# Designing an antibody against glucose-inhibited division protein B

Our target is glucose-inhibited division protein B from Halomonas, or possibly one domain of it.

Target sequence: MVVLALLALTACSDREEKVRQATLAVLVNQAEQLDGSRVATQGVVRHFEDPLHYWIEDEDLNRVEIFPHERIAPHLGETVRVVGVFEYSSAEGRRVTLESVEPIKTP

The binder is an antibody Fv, starting from: VH: QVHLVQSGAEVKEPGSSVTVSCKASGGFANIHAVSWVRQAPGQGLEWMGGINLTLGTTTSAQRFQGRVTFTADESTTTVYMDLSSLRSDDTAVYYCARQGQWGFRYALFGIEGLLLSWGQGTLVTVSS VL: EIVMTQSPATLSLSSGERATLSCRASRSISEFLAWYQQKPGQAPRLLIYDASTLKTGFSARFAGSGSGTEFTLTISSLQSEDSAIYYCQQAYDASSITFGQGTKVEIK

The two are predicted to dock like this:
Amino acid sequence: MVVLALLALTACSDREEKVRQATLAVLVNQAEQLDGSRVATQGVVRHFEDPLHYWIEDEDLNRVEIFPHERIAPHLGETVRVVGVFEYSSAEGRRVTLESVEPIKTP
Amino acid sequence: QVHLVQSGAEVKEPGSSVTVSCKASGGFANIHAVSWVRQAPGQGLEWMGGINLTLGTTTSAQRFQGRVTFTADESTTTVYMDLSSLRSDDTAVYYCARQGQWGFRYALFGIEGLLLSWGQGTLVTVSS
Amino acid sequence: EIVMTQSPATLSLSSGERATLSCRASRSISEFLAWYQQKPGQAPRLLIYDASTLKTGFSARFAGSGSGTEFTLTISSLQSEDSAIYYCQQAYDASSITFGQGTKVEIK
């Protein structure tokens, strides 16, 4: 009997344990603690053109900048769920580098 | 969400001091800075300054320098505005308001200057 | 400091009319302008941020526009609940926040 099932279960557990569900409020308030974590969060896509940057925000205007621009730009004005690596520093602020982005339809 | 509840109305003599409190009923978790804004009867809004709760630093509008002090007490989740050497033209409603979080890069977004949630106001009357 | 100037001081209109409020900054503030609505006996409420983004909970009858030094708040069809004083505020220099003097909007 081969123990291939044990290896598969270990790999799935590692991936599931690495993605943290976090609201934008949590990312803003615990930015130092969550720096370097893979996170799942959501918000409305906004931007400024000069200088060009994109972010997602909630109703309390908690904001996290989103990269890369070419992957988030098509979702301008939409509510999205994003997954990616969260980073925080005093120099660069709060950002997520996307692994995935999906539109969420508001009710 | 954060609710800011202020202390009650005060009647003061000229030359005295007043302390207005502003309690964050949901705690300080979603509050990175608090501004104070006053409004004399029938007049506009005047920013007085504020306190950055993360850094513990304060800023005062130039016309109040030397007379206003901002402090915070984490154990009671309360911020305070102390105004000294009161005069009759200090009669106003005093508001506390939650600011967005400051970050070096987030100055580009303008969020740090926004007053997102306001207390109910505290009337301070300085007798003439 | 950045001086914010609003006009007119009072705007007295009939229900259903279009209200136009102006705000000028003494130097460029890019798009970092907020509008607040204050009804009698109440604290101000954030209405518009980033010059044109409507805060959740307000009617789409409110629209903000402008950049640089010139900004406008428009109420497309004035309703009785829109009677209030409206303040603009520069959010450009958060260490020295300044407001316009306000525009009172009232229904005749």

The site spans strands, loops and part of a helix. It mixes hydrophobic residues such as Phe48 and Leu61 with charged ones such as Glu57, Asp60 and Arg63. Binder residues are marked VH or VL, unmarked residues are the target's, and numbering is sequential along each chain.

All structures and outcomes here are computed predictions, untested by experiment. Each mutant is compared with the parent, the best design so far, which stays unless a mutant improves on it.

## Mutant 1

Problem: VH Tyr106 grazes Glu65, VH Phe109 has no stable contact, and VL Tyr49 hydrogen-bonds to Glu57 and rests against Leu61. Is predicted binding enhanced by VH Tyr106Phe/Phe109Met with VL Tyr49Ile?

Solution: No, greatly diminished. No reliable pose emerges. Losing the VL Tyr49 contacts is a plausible cause, though not isolated.

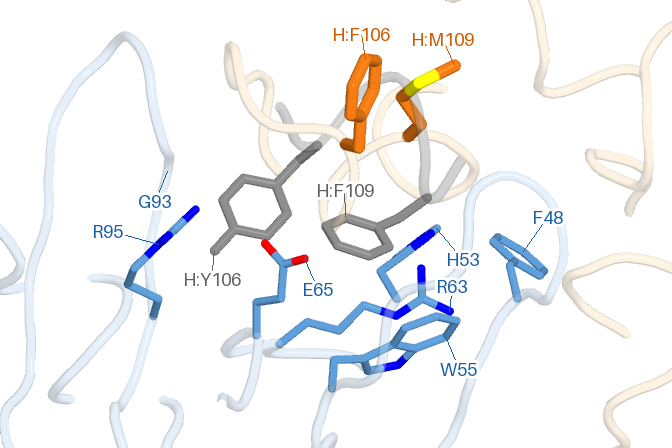
VH Tyr106Phe/Phe109Met on the parent's pose near His53, Trp55 and Glu65, with old side chains gray, new ones orange and target residues blue. Each close-up shows one of several predicted models, with close polar atoms joined by dashes; the discussion ignores those that don't recur across predictions.

## Mutant 2

Problem: VH Leu114 brushes Leu61, and VH Leu116 lies against it. Tell me what VH Leu114Arg/Leu116His does to predicted affinity.

Solution: It lowers it sharply. The binder cannot be placed with confidence, perhaps because two polar replacements together strip hydrophobic cover from Leu61.

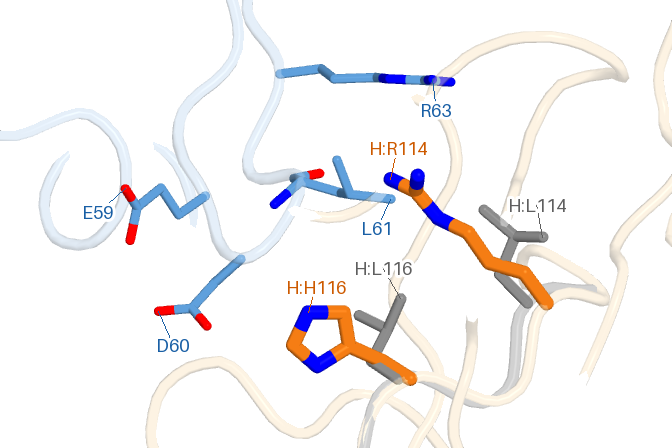
VH Leu114Arg/Leu116His on the parent's pose, beside Asp60 and Leu61.

## Mutant 3

Problem: VL Glu31 sits against Phe48. True or false: relative to the parent, VL Glu31Lys is expected to favor binding.

Solution: True, and this becomes the parent. The lysine has no lasting contact, so contacts do not explain the gain. A positive charge may better suit this acid-rich site.

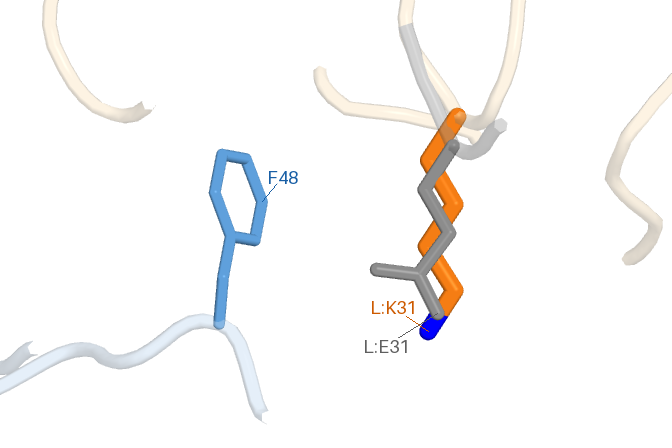
VL Glu31Lys beside Phe48.

## Mutant 4

Problem: VH Phe28 has no regular partner, VH Trp102 skims Arg94, and VH Phe104 rests on Ser90. Tell me if VH Phe28Asn/Trp102Pro/Phe104Met compromises predicted binding.

Solution: It doesn't; it strengthens it, and all three are kept. Only VH Met104 engages the target steadily, at Tyr88 and Gly93. Elsewhere, VH Asn30 settles against Asn29 and VL Thr53 against Arg46. The loops may fit better, but no single substitution can take the credit.

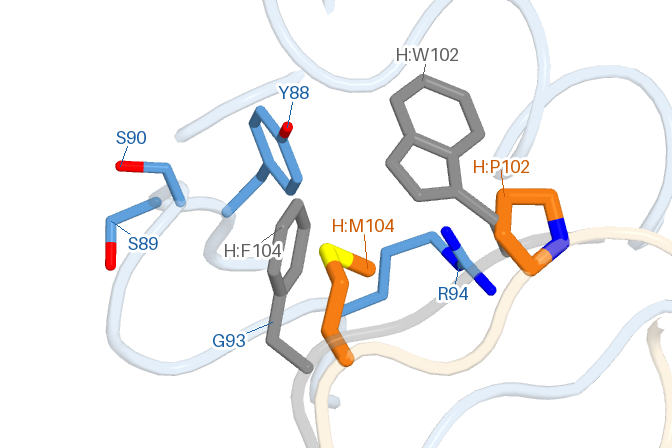
VH Trp102Pro/Phe104Met near Tyr88, Ser90, Gly93 and Arg94.

## Mutant 5

Problem: VH Met104 contacts Tyr88 and Gly93. Is modelled binding enhanced by the reversion VH Met104Phe?

Solution: No, essentially unaltered, so methionine stays. The ring lies against Arg94 instead, suggesting that either hydrophobic side chain can find a partner here.

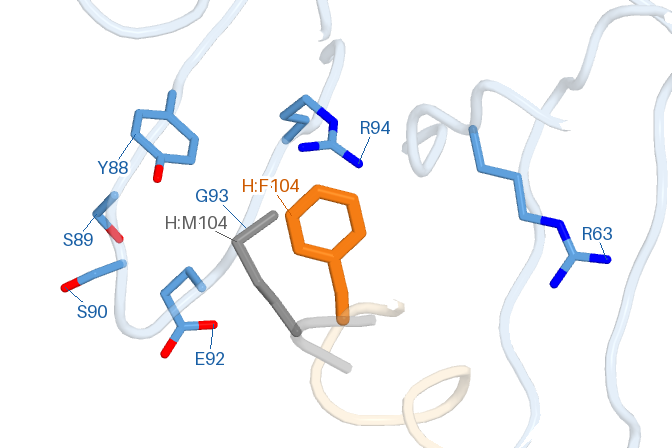
VH Met104Phe near Tyr88, Gly93 and Arg94.

## Mutant 6

Problem: VH Leu108 leans on Arg63 and VH Leu116 on Leu61. Tell me what VH Leu108Pro/Leu116Arg does to computed affinity.

Solution: It leaves it about unchanged, and the parent stands. VH Arg116 hydrogen-bonds to the Asp60 backbone, and the backbone of VH Pro102 and VH Gly103 bonds to Arg94. However, VH Pro108 gives up Arg63, while VH Met104 trades Gly93 for His53. Gains and losses may cancel.

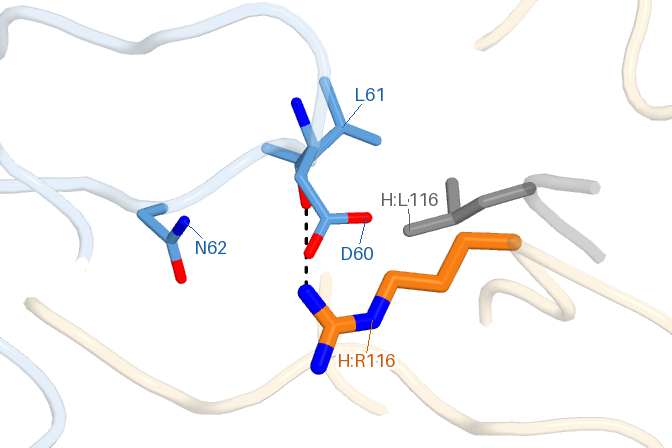
VH Leu116Arg beside Asp60, Leu61 and Asn62.

## Mutant 7

Problem: VH Tyr106 now rests on Pro51 and His53, and VL Lys55 hydrogen-bonds to the Glu59 backbone. True or false: VH Tyr106Phe with VL Lys55Pro is predicted to favor binding.

Solution: False; it is predicted to disfavor binding strongly. VH Phe106 keeps only Pro51, and both VL Pro55 and VL Thr56 lose Glu59. Proline cannot donate that hydrogen bond and may distort the loop, though the missing tyrosine hydroxyl could also matter.

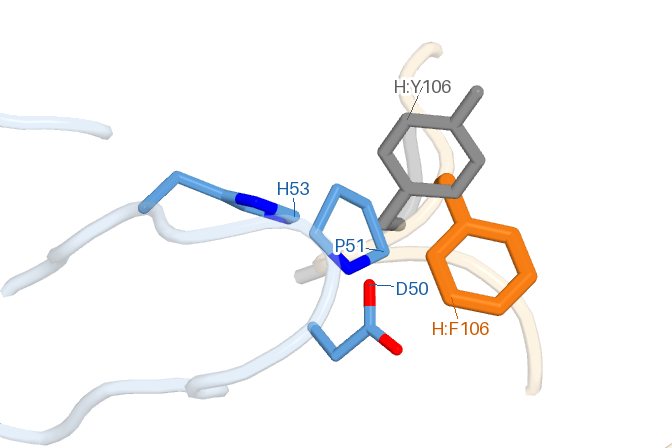
VH Tyr106Phe beside Pro51 and His53.

## Mutant 8

Problem: VH Asn30 touches and hydrogen-bonds to Asn29, while VH Leu116 contacts Leu61. Tell me if VH Asn30Gln/Leu116Arg compromises modelled binding.

Solution: It doesn't; it strengthens it, giving a new parent. VH Gln30 touches Asn29 without the hydrogen bond, and VH Met104 leaves Gly93. VH Arg116 makes a salt bridge with Asp60 and bonds to its backbone. That charge pairing, not seen in mutant 6, probably contributes, as may the glutamine.

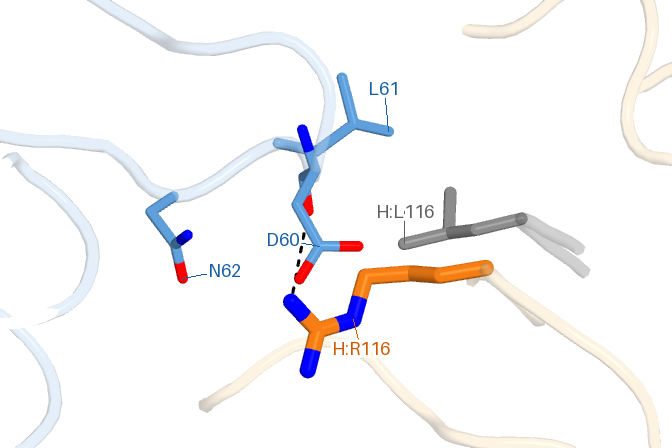
VH Leu116Arg near Asp60, Leu61 and Asn62.

## Mutant 9

Problem: VH Gln30 lies against Asn29 and VH Leu108 against Arg63. Is predicted binding enhanced by VH Gln30Asn/Leu108Val?

Solution: No, diminished. VH Asn30 recovers its hydrogen bond, but VH Val108 loses Arg63. Valine may be too short, although mutant 6 tolerates losing that contact, so the reversion may share the blame.

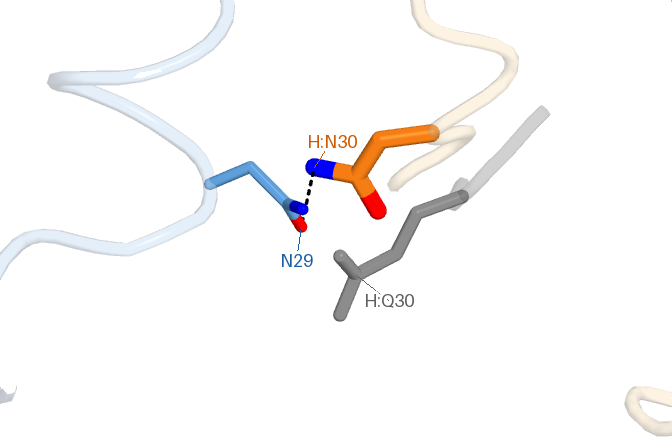
VH Gln30Asn beside Asn29.

## Mutant 10

Problem: VH Gln30 contacts Asn29, and VH Met104 now sits on Ser90. Tell me what VH Gln30Asn/Met104Phe does to expected affinity.

Solution: It lowers it. VH Asn30 still touches Asn29, and VH Phe104 meets Tyr88 and Gly93, so the contacts offer no clear cause. Taken with mutants 5 and 9, this hints that glutamine suits VH position 30 better.

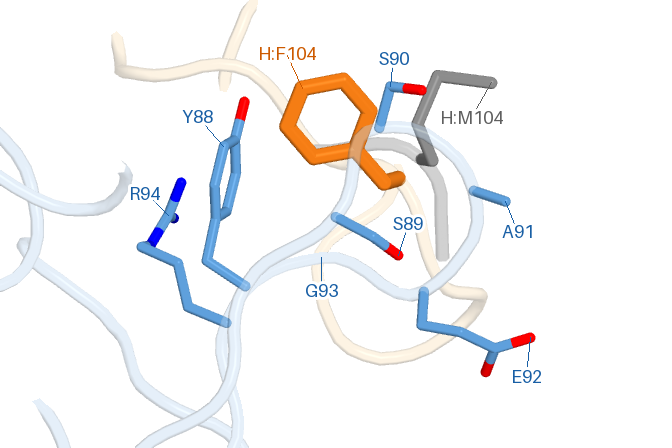
VH Met104Phe near Tyr88, Ser90 and Gly93.

## Mutant 11

Problem: VH Pro102 just reaches Arg94, and VH Ala107 nestles against His53. True or false: VH Pro102Glu/Ala107Ser is expected to favor binding.

Solution: False; predicted binding is much weaker. VH Glu102 only grazes Arg94, forming no salt bridge, and VH Ser107 loses His53. That spot may prefer a nonpolar side chain, though either substitution could be responsible.

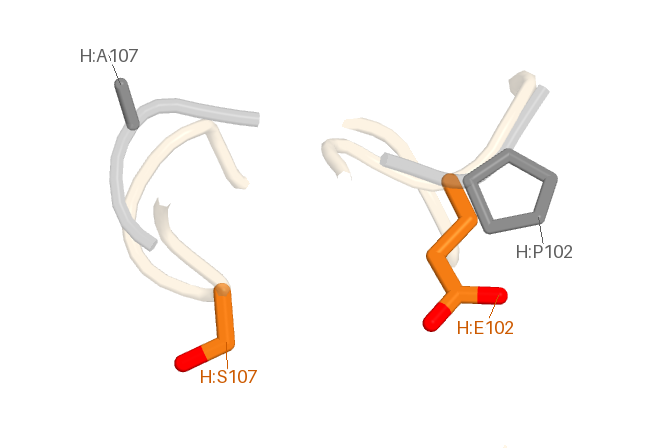
VH Pro102Glu/Ala107Ser, with the parent laid onto the mutant's pose and no target residue close enough to draw.

## Mutant 12

Problem: VH Ile111 contacts Leu61 and Arg63, while VL Asp50 touches Phe48 and forms a salt bridge with Arg63. Tell me if VH Ile111Leu with VL Asp50Gln compromises predicted binding.

Solution: Yes, severely. No dependable complex emerges. Neutral glutamine cannot replace the salt bridge, and leucine's different branching may further disturb the fit around Arg63.

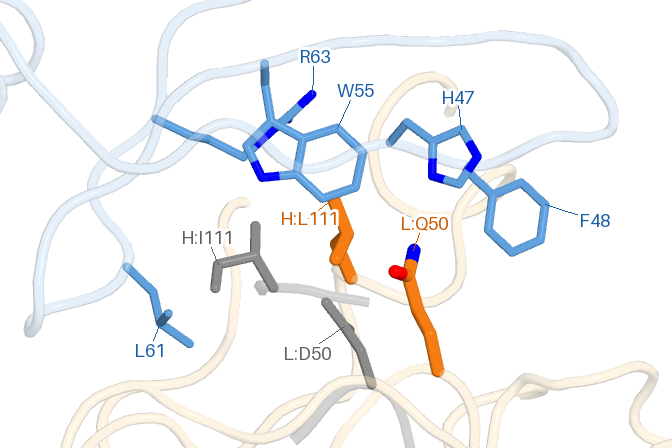
VH Ile111Leu and VL Asp50Gln near Phe48, Leu61 and Arg63.

## Mutant 13

Problem: VH Arg98 forms a salt bridge with Asp60, and VL Thr53 brushes Arg46. Is computed binding enhanced by VH Arg98Asp with VL Thr53Val?

Solution: No, diminished. VL Val53 settles on Arg46 and VH Gln101 bonds to Arg94, but neither VH Asp98 nor VH Arg116 keeps the salt bridge to Asp60. Placing acid near acid probably outweighs the gains.

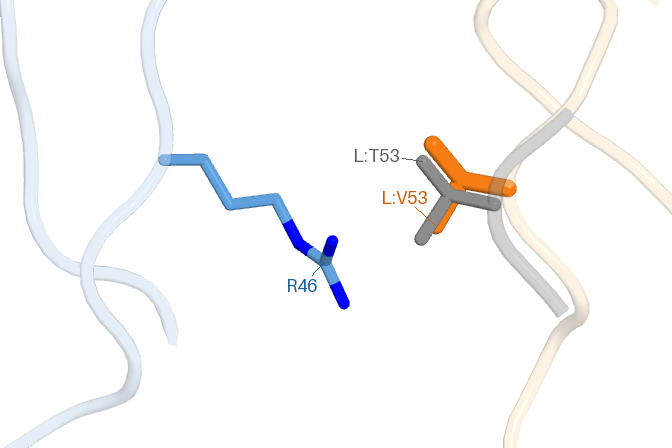
VL Thr53Val beside Arg46.

## Mutant 14

Problem: VH Asn28 lightly touches Ala25 and Asn29, and VH Ala107 rests on His53. Tell me what VH Asn28Gln/Ala107Tyr does to predicted affinity.

Solution: It lowers it greatly. VH Gln28 has no stable partner, while VH Tyr107 contacts Pro51 and His53. These contacts hardly explain the drop; the bulky ring may force the binder to shift.

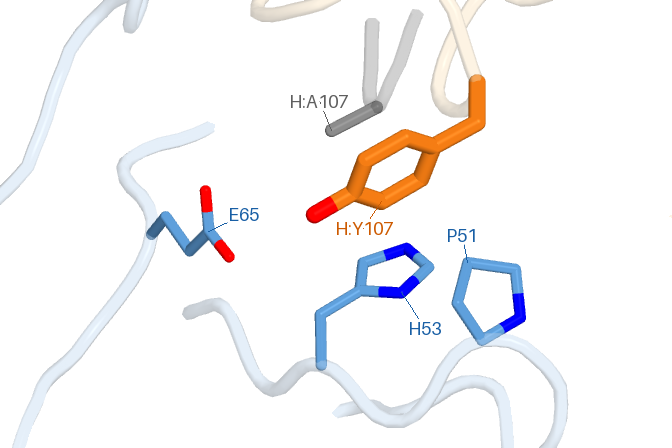
VH Ala107Tyr near Pro51, His53 and Glu65, with the parent laid onto the mutant's pose.

## Mutant 15

Problem: VH Arg105 forms salt bridges with Glu65 and Glu92 but lies near Arg95, and VH Leu108 contacts Arg63. True or false: VH Arg105Ser/Leu108Glu is predicted to favor binding.

Solution: True, and both carry forward. VH Ser105 only skims the surface, but VH Glu108 pairs with Arg94, and VH Gln101 and VH Ala107 gain hydrogen bonds to Arg63. VH Ile111 loses Leu61, and VL Phe32 loses Phe48. A less positive loop plausibly suits this cluster of target arginines.

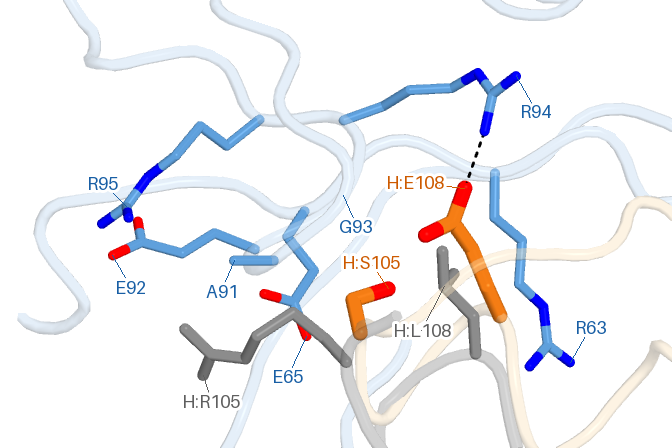
VH Arg105Ser/Leu108Glu among Arg63, Glu65, Glu92, Arg94 and Arg95.

## Mutant 16

Problem: VH Ser105 grazes Glu65, Glu92 and Gly93, and VL Lys55 bonds to the Glu59 backbone. Tell me if VH Ser105Ile with VL Lys55Val compromises modelled binding.

Solution: Yes, badly. VH Ile105 meets Glu65 and packing around Phe48 grows, but VL Val55 loses Glu59, VH Gln101 its bond to Arg63, and VH Arg116 its salt bridge. As in mutant 7, removing VL Lys55 is a likely cause, though never tested alone.

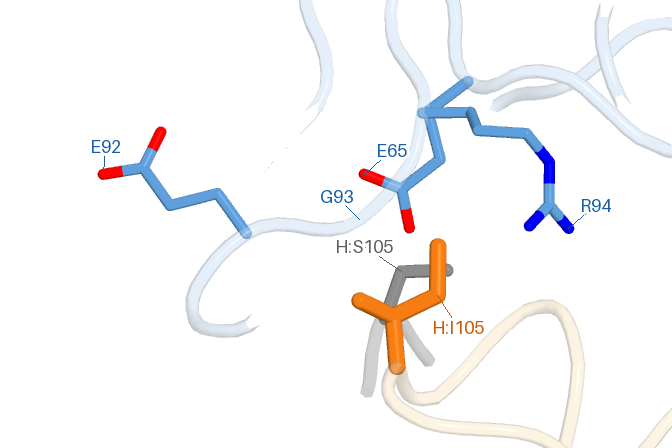
VH Ser105Ile near Glu65, Glu92 and Gly93.

## Mutant 17

Problem: VH Pro102 brushes Arg94, with which VH Glu108 forms a salt bridge. Is predicted binding enhanced by VH Pro102Gly/Glu108Gln?

Solution: Yes, enhanced, and both are kept. VH Gln108 lies against Gly93 and Arg94, hydrogen-bonding to the latter's side chain and backbone. The backbones of VH Gln101 and VH Gly102 also bond to Arg94. VH Tyr106 gains Phe48 and VH Ala107 gains His53, while bonds from VH His32 to Asn29 and VH Gln101 to Arg63 disappear. Glycine's flexibility and glutamine's ability to both donate and accept hydrogen bonds may together close the loop around Arg94.

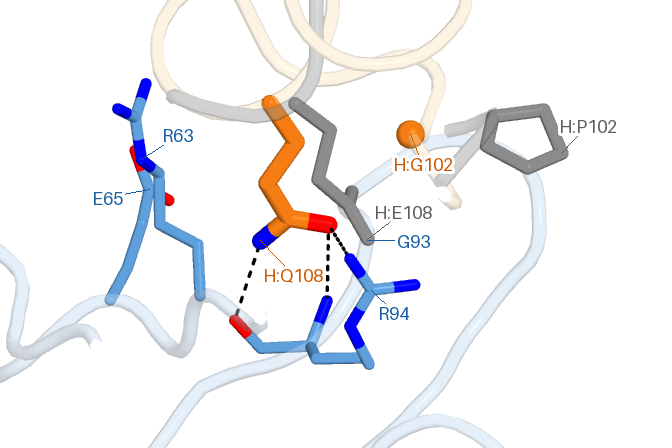
VH Pro102Gly/Glu108Gln near Arg63, Gly93 and Arg94.

## What this target wants

Mutant 17 is the overall best, predicted to bind far better than the start, with a confidently modelled interface. It carries VH Phe28Asn/Asn30Gln/Trp102Gly/Phe104Met/Arg105Ser/Leu108Gln/Leu116Arg and VL Glu31Lys.

Final sequence: VH: QVHLVQSGAEVKEPGSSVTVSCKASGGNAQIHAVSWVRQAPGQGLEWMGGINLTLGTTTSAQRFQGRVTFTADESTTTVYMDLSSLRSDDTAVYYCARQGQGGMSYAQFGIEGLLRSWGQGTLVTVSS VL: EIVMTQSPATLSLSSGERATLSCRASRSISKFLAWYQQKPGQAPRLLIYDASTLKTGFSARFAGSGSGTEFTLTISSLQSEDSAIYYCQQAYDASSITFGQGTKVEIK

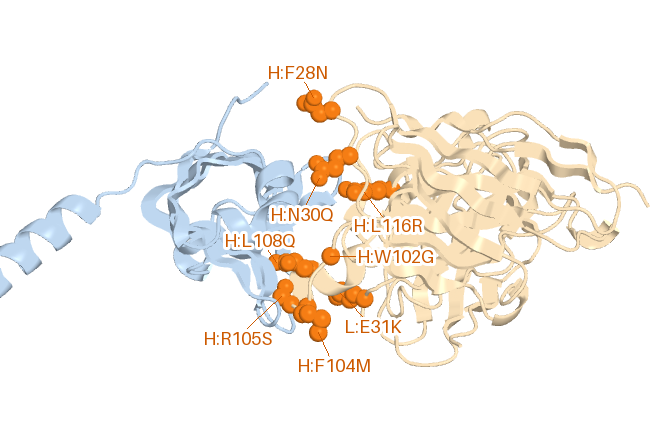
The final complex, with the target pale blue, the binder pale orange and side chains that differ from the start as orange spheres.

Most substitutions come in groups, so individual preferences are inferences. Along the target's acidic loop, the predictions favor basic side chains: VH Arg98 and VH Arg116 at Asp60, and VL Lys55 at the Glu59 backbone. They also favor keeping aromatic VL Tyr49 at Glu57 and Leu61, and acidic VL Asp50 with hydrophobic VH Ile111 at Arg63.

Around Arg94, they favor a flexible, neutral, hydrogen-bonding loop built from VH Gln101, VH Gly102 and VH Gln108. Aromatic VH Tyr106 and VL Phe32 cover Phe48, small VH Ala107 fits against His53 and Trp55, and hydrophobic VH Met104 rests on Ser90.

The predictions argue against an acid at VH position 98, a polar or bulky residue at VH position 107, and replacing VL Tyr49, VL Asp50 or VL Lys55. They also suggest judging each salt bridge by its surroundings: those to Asp60 and Arg63 appear worth keeping, whereas near Arg94 and Arg95, neutral polar side chains are favored.